Tuning an antibody against a bacterial DUF3127 protein

The target is a bacterial DUF3127 domain-containing protein.

Target sequence: MPYEAVGTLYKVFPEQQITERFRKREFILSVQDGMYVQLVKFTLKQDRCNLIEGYKPGAELKVTFSISGREVQGKDGEPLYFTSLDAWKIEPLKDAPMGQDLSSPFDTSDDVPF

Starting antibody Fv, each chain numbered sequentially: VH: EVQLEQSGAELMKPGASVKISCKATGYTFTDYFMEWIKQRPGHSLEWIGEIGVGPNFIYYNEKVKGKVTFTADASSNTAYMQLSSLTSEDSAVYYCARGNGPIDYWGQGTTLTVSS VL: DIELTQSPATLSVTPGDSVSLSCRASQSVLSQLHWYQQKSHESPRLLIKYANKLESGIPSRFSGSGSGTDFTLSINSVETEDFGVYFCQQNIKDPYTFGGGTKLDIK

Structure prediction before any mutation:
Amino acid sequence: MPYEAVGTLYKVFPEQQITERFRKREFILSVQDGMYVQLVKFTLKQDRCNLIEGYKPGAELKVTFSISGREVQGKDGEPLYFTSLDAWKIEPLKDAPMGQDLSSPFDTSDDVPF
Amino acid sequence: EVQLEQSGAELMKPGASVKISCKATGYTFTDYFMEWIKQRPGHSLEWIGEIGVGPNFIYYNEKVKGKVTFTADASSNTAYMQLSSLTSEDSAVYYCARGNGPIDYWGQGTTLTVSS
Amino acid sequence: DIELTQSPATLSVTPGDSVSLSCRASQSVLSQLHWYQQKSHESPRLLIKYANKLESGIPSRFSGSGSGTDFTLSINSVETEDFGVYFCQQNIKDPYTFGGGTKLDIK
Repeated sequence: MPYEAVGTLYKVFPEQQITERFRKREFILSVQDGMYVQLVKFTLKQDRCNLIEGYKPGAELKVTFSISGREVQGKDGEPLYFTSLDAWKIEPLKDAPMGQDLSSPFDTSDDVPF
Repeated sequence: EVQLEQSGAELMKPGASVKISCKATGYTFTDYFMEWIKQRPGHSLEWIGEIGVGPNFIYYNEKVKGKVTFTADASSNTAYMQLSSLTSEDSAVYYCARGNGPIDYWGQGTTLTVSS
Repeated sequence: DIELTQSPATLSVTPGDSVSLSCRASQSVLSQLHWYQQKSHESPRLLIKYANKLESGIPSRFSGSGSGTDFTLSINSVETEDFGVYFCQQNIKDPYTFGGGTKLDIK
């Protein structure tokens, strides 16, 4: 079954072209964990990179993800382990308010700076 | 280079079941959704659902719940859609297609005809 | 479900004309609106992704615009190979839905 996280969009990073045939985009979701707030990084791959466009920081989202991990050999021969949370779907939990009480000039649906 | 090859046309009787296959080549099969789409003659496209092959995420359109079953075989890079209890309303062209946010590559379609 | 309403249903033009096709969503889909072309006896083909991004291999005479609820596909100087049916599609919420299509016919 898929993993799901609910939280508030905190930060979106620029898209990265890793190889000629592979690109990714990372974003941070602020997740309430009991008394603590966790800033959790998710990775979007390929054309899923654009699933985050149009959301503003503060948007409440449900993120559907898989967990991936790999072992690589470190410089000193010791293994290193990398984990990523690969986002497959993003769904808004609330509709954007019509006539948002904030008429911000930088708040356009196509104009996320990243 | 990305190619989706679907199984051939089917002629079926009402009440039967059919399984349509979709073989994927040219990309990492387990990294994408496989979408399934229905098109009846003279109608628009209808999303049936999707399967995220690697993590085995399965989502059905509620309108087809109980009618459709998705499976996939990662070793053969093949996705399957089974339709059960066929009626004349199931007569359509069925597409498999790769989900990568947008639906970027489509199979050639499989024509299903259900006649009494 | 999010309803996508395309207009006009049919558009008759002469090659060389420029045209605009409309897609309106029943609620905001942000920029998660994609355009497909389907020619007679063929599978659909992705043209425009995320409202305004041209898919690789698609001629630059195609363009898309809009966000939220109102979207436009534009074809600058229609060519004979462009005749067919055009669909918009959203994937912001399940179930994903398509518009009813706009048929582009020769005049």

Every structure and binding effect here is a computed estimate, and none has been measured.

1. Problem: H:Phe57 rests against the target's Met1, Pro2, Thr64, Phe65, Ser66 and Trp88, and L:Ile92 against its Pro92 (H: and L: mark the antibody's heavy and light chains; unprefixed residues are the target's). What do H:F57L and L:I92V do? Solution: They are predicted to impair binding. Valine still reaches Pro92, but leucine keeps only Pro2, Thr64 and Trp88, so reduced coverage may contribute.

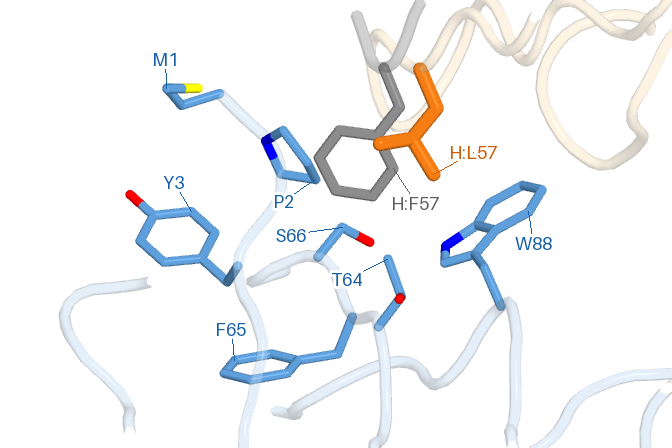
H:F57L near Pro2, Thr64 and Trp88, with the old side chain gray, the new one orange and target residues blue. Only one of the repeated predictions is pictured each time, with dashes for its possible hydrogen bonds; the discussion ignores those that don't recur across predictions.

2. Problem: L:Gln32 lies against Leu51 and hydrogen-bonds to its backbone. How does L:Q32N fare? Solution: It is predicted to destabilize the complex severely. Asparagine, one carbon shorter, makes no lasting target contact, probably for lack of reach. L:Tyr96 also loses its hydrogen bond to Lys89.

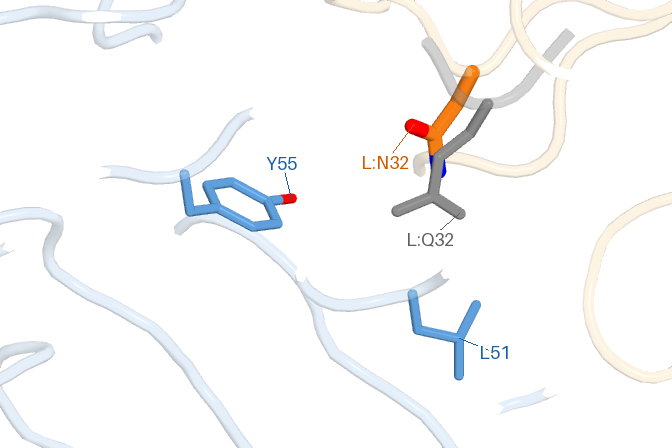
L:Q32N near Leu51 and Tyr55.

3. Problem: H:Phe57 covers the patch around Pro2 and Trp88, while L:Tyr96 hydrogen-bonds to Lys89. What about H:F57K with L:Y96G? Solution: Predicted binding is badly impaired. No reliable bound arrangement emerges, so contacts cannot explain the result.

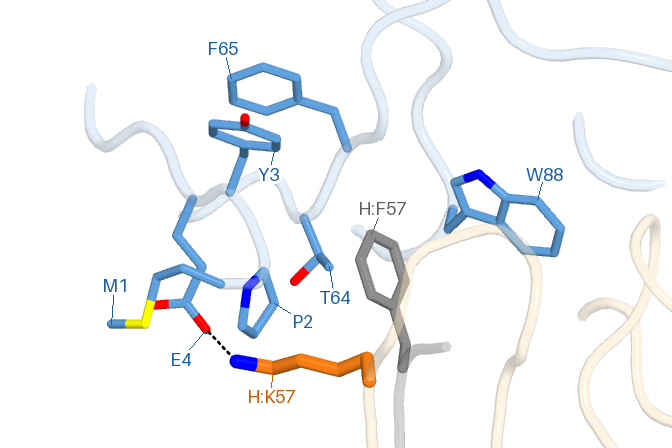
H:F57K near Pro2, Thr64 and Trp88.

4. Problem: H:Gly52 grazes Trp88, and L:Asp94 forms a salt bridge with Lys89. What follows from H:G52T and L:D94W? Solution: A large destabilization is predicted. Threonine meets Trp88 and tryptophan leans on Lys89, but that lysine loses its salt bridges to both L:Asp94 and H:Glu50. Packing seems a poor substitute for charge pairing here.

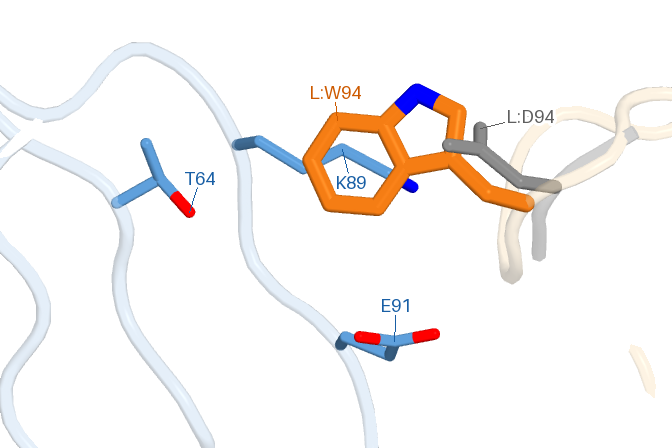
L:D94W near Lys89 and Glu91.

5. Problem: H:Gly101 only brushes Arg48 and Leu51, and L:Lys93 sits against Glu91. How do H:G101E and L:K93N perform? Solution: The pair is predicted to impair binding. Glutamate contacts Arg48 and Leu51 and adds a backbone hydrogen bond with Asn50, but L:Gln32 lets go of Leu51, and asparagine hardly reaches Glu91. Either loss could matter.

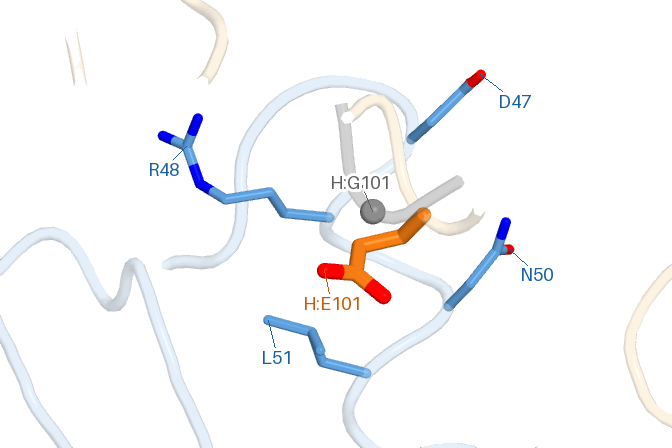
H:G101E near Arg48, Asn50 and Leu51.

6. Problem: H:Pro55 touches Trp88. What does H:P55I change? Solution: It is predicted to stabilize the complex and becomes the current lead. Isoleucine touches both Trp88 and Pro2, while H:Phe57 trades Met1, Phe65 and Ser66 for Lys89. A branched hydrocarbon probably fills this largely nonpolar patch better.

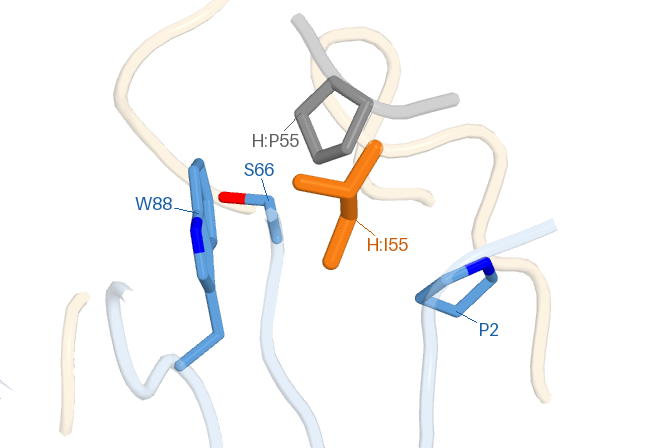
H:P55I near Pro2, Ser66 and Trp88.

7. Problem: H:Asn100 hydrogen-bonds to Arg48, while L:Tyr50 touches Asn50 and bonds to the Asp47 backbone. What happens with H:N100E and L:Y50Q? Solution: Binding is predicted to be impaired relative to the current lead. Glutamate gains a salt bridge to Arg48 and a bond to the Asp47 backbone, but sits near Asp47's negative charge. Glutamine keeps only the Asn50 contact. Repulsion or the missing tyrosine bond may outweigh the gains.

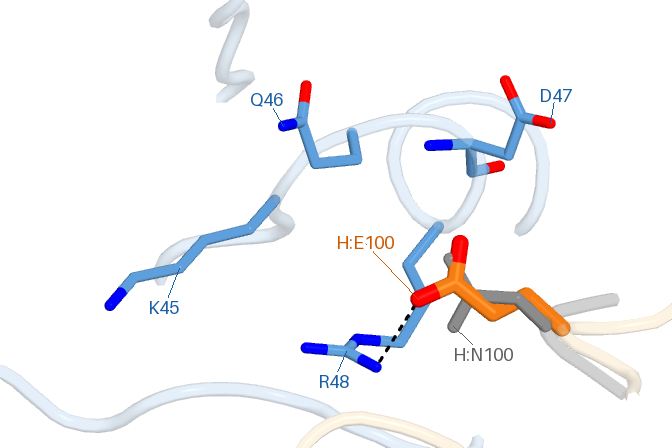
H:N100E near Asp47 and Arg48, with the old binder laid onto the new pose.

8. Problem: H:Ile55 nestles against Pro2 and Trp88. What is the effect of H:I55N? Solution: This mutation is predicted to destabilize the complex. Asparagine merely skims Met1, Ser66 and Trp88, suggesting that nonpolar packing is what makes isoleucine useful.

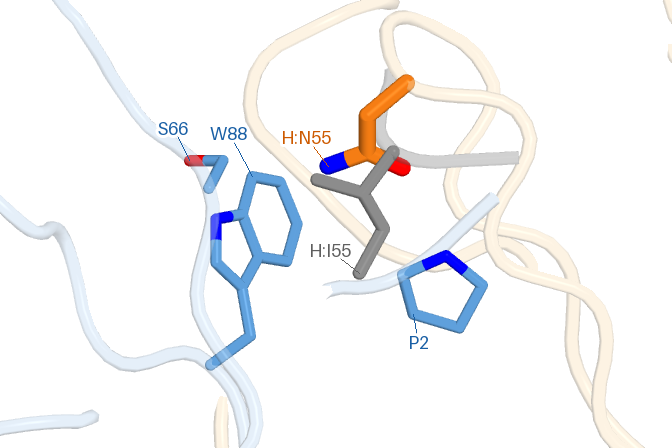
H:I55N near Pro2, Ser66 and Trp88.

9. Problem: H:Tyr32 grazes Trp88, and H:Asp104 lies near the similarly charged Asp47. How do H:Y32L and H:D104L fare? Solution: They are predicted to impair binding greatly. Neither leucine engages the target appreciably, and although the like-charge pairing disappears, so do the H:Asn100 bond to Arg48 and L:Gln32 packing on Leu51. The original residues may support the binding loops.

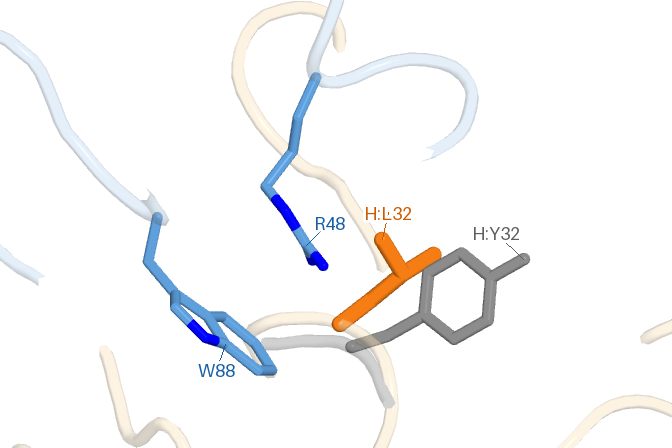
H:Y32L near Arg48 and Trp88.

10. Problem: H:Gly101 skims Leu51, while L:Asp94 pairs with Lys89 near Glu91. What do H:G101I and L:D94F bring? Solution: The complex is predicted to be strongly destabilized. Isoleucine contacts Asp47, Arg48 and Leu51, but H:Asn100 leaves Arg48 and L:Gln32 loses its Leu51 packing. Phenylalanine touches Lys89 without a salt bridge. Crowding and lost charge pairing are both plausible causes.

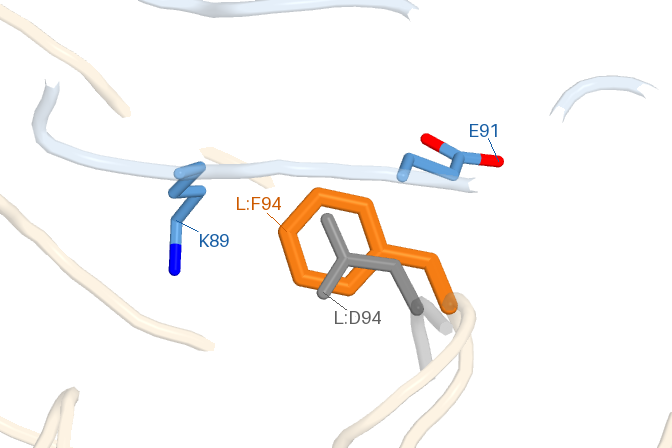
L:D94F near Lys89 and Glu91.

11. Problem: L:Leu30 lies over Gly54 and Tyr55. What does L:L30V do? Solution: Impaired binding is predicted. Valine touches the same residues and neighbors even gain contacts, so the interface offers no clear explanation.

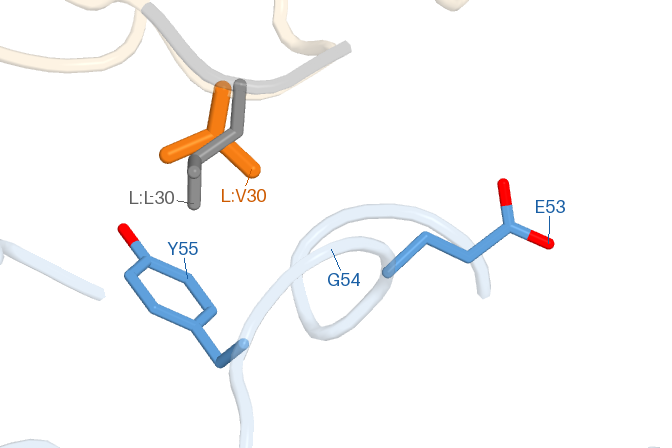
L:L30V near Gly54 and Tyr55.

12. Problem: H:Phe57 now contacts Pro2 and Lys89, and L:Lys93 only brushes Glu91 and Pro92. What about H:F57H with L:K93R? Solution: Together they are predicted to improve binding, and both enter the current lead. Arginine forms salt bridges with Glu91 and Asp95 and hydrogen bonds to the Pro92 and Lys94 backbones. Histidine keeps Pro2, while H:Ile55 gains Thr64 and Phe65. Arginine's broad, charged tip likely suits this acidic stretch, though neither mutation is tested alone.

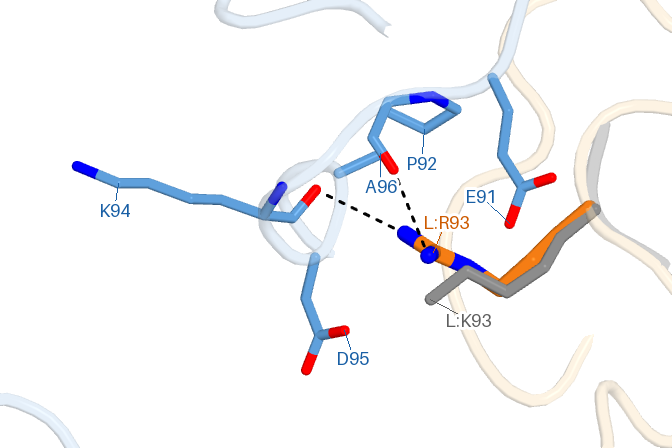
L:K93R near Glu91, Pro92, Lys94 and Asp95.

13. Problem: L:Gln32 still touches Leu51 and bonds to its backbone. How does L:Q32L compare? Solution: Predicted binding is essentially unchanged, and the current lead keeps glutamine. Leucine packs against Leu51 without the hydrogen bond. Alongside round 2, this suggests that contact with Leu51 matters more than the bond itself.

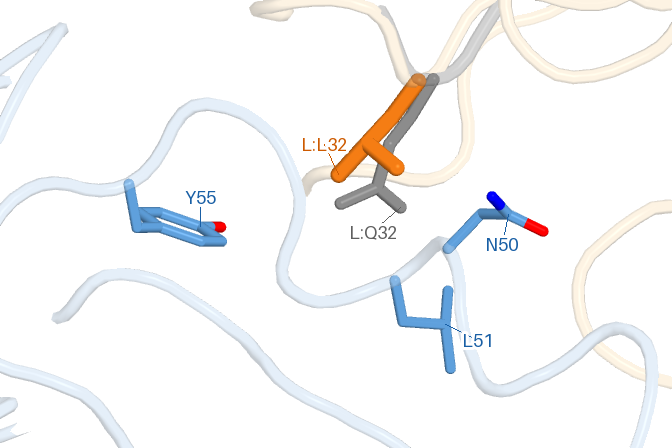
L:Q32L near Asn50, Leu51 and Tyr55.

14. Problem: L:Tyr50 touches Asp47 and Asn50 and bonds to the Asp47 backbone, while L:Ile92 meets Pro92. What follows from L:Y50H and L:I92L? Solution: These mutations are predicted to destabilize the complex. Leucine retains Pro92, but histidine keeps only Asn50, and L:Tyr96 loses its Lys89 bond. As in round 7, a shorter side chain may be unable to reach Asp47.

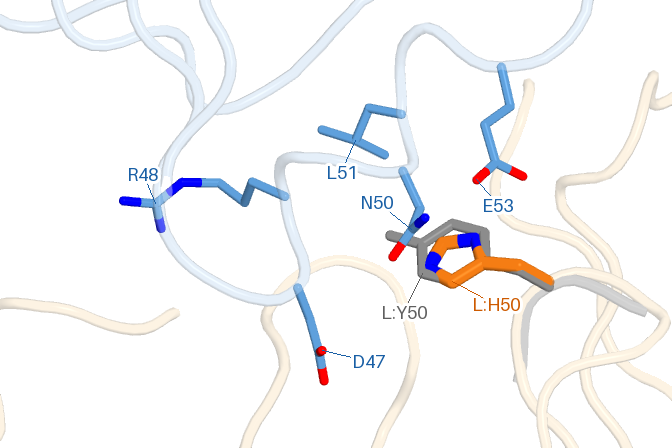
L:Y50H near Asp47 and Asn50.

15. Problem: L:Asp94 sits between the oppositely charged Lys89 and the like-charged Glu91. What does L:D94Q do? Solution: It is predicted to impair binding. Glutamine scarcely contacts either, and H:Ile55 slips off Thr64, Phe65 and Ser66. The salt bridge appears to be worth more than relief from repulsion, consistent with rounds 4 and 10.

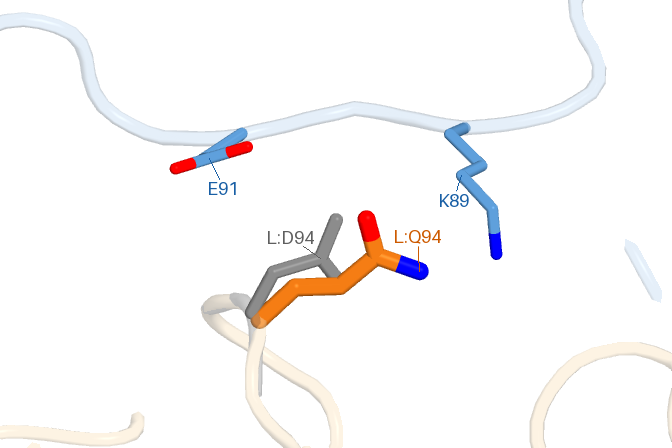
L:D94Q near Lys89 and Glu91.

16. Problem: H:Ile55 covers Thr64, Phe65, Ser66 and Trp88, and L:Tyr96 bonds to Lys89. How do H:I55F and L:Y96F perform? Solution: A major destabilization is predicted. The model settles on no dependable binding geometry, leaving it unclear whether the added bulk, the missing hydroxyl or both are responsible.

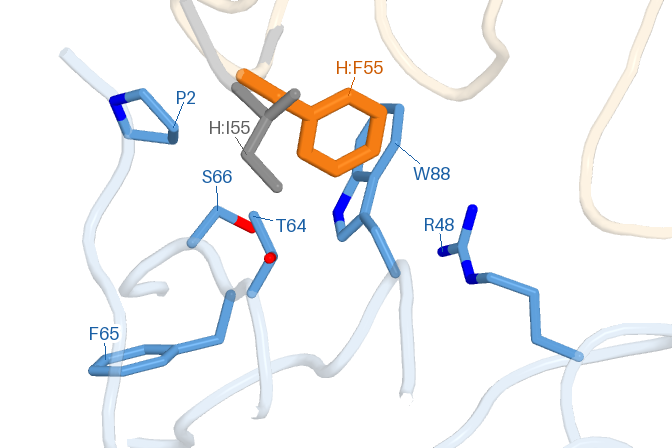
H:I55F near Thr64, Phe65, Ser66 and Trp88, with the variant laid onto the earlier design's pose.

The best design comes from round 12 and carries H:P55I, H:F57H and L:K93R. Its interface is modelled with confidence, and it is predicted to bind far better than the starting antibody.

Final sequence: VH: EVQLEQSGAELMKPGASVKISCKATGYTFTDYFMEWIKQRPGHSLEWIGEIGVGINHIYYNEKVKGKVTFTADASSNTAYMQLSSLTSEDSAVYYCARGNGPIDYWGQGTTLTVSS VL: DIELTQSPATLSVTPGDSVSLSCRASQSVLSQLHWYQQKSHESPRLLIKYANKLESGIPSRFSGSGSGTDFTLSINSVETEDFGVYFCQQNIRDPYTFGGGTKLDIK

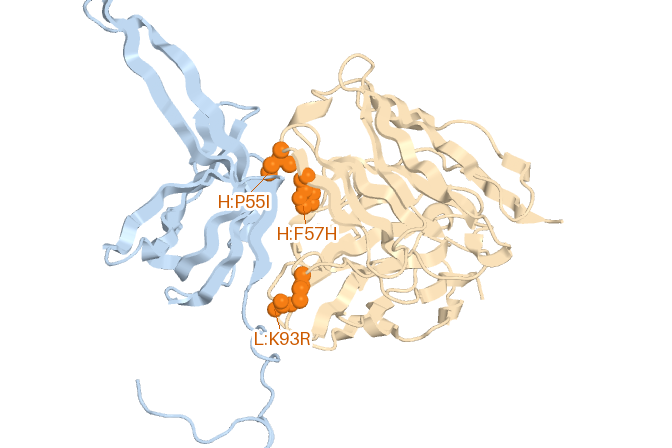
The final complex, with the target pale blue, the antibody pale orange and side chains that differ from the start as orange spheres.

The predictions favor a branched, nonpolar side chain at H:55 against Trp88 and the strand from Thr64 to Ser66, with histidine tolerated at H:57 beside Pro2. Lys89 appears to want acidic partners, L:Asp94 and H:Glu50, with L:Tyr96 alongside. Arginine at L:93 suits the stretch from Glu91 to Asp95, although that evidence comes from a paired mutation.

Around the target's short helix, the predictions favor glutamine or leucine at L:32 to reach Leu51 and leucine at L:30 over Tyr55. Less certainly, they favor tyrosine at L:50 for the Asp47 backbone and asparagine at H:100 for Arg48. They argue against shortening L:30 or L:32, putting asparagine at H:55, or removing the charge at L:94. Enlarging H:Gly101 and replacing L:Tyr96 also look risky, though both appear only alongside other mutations.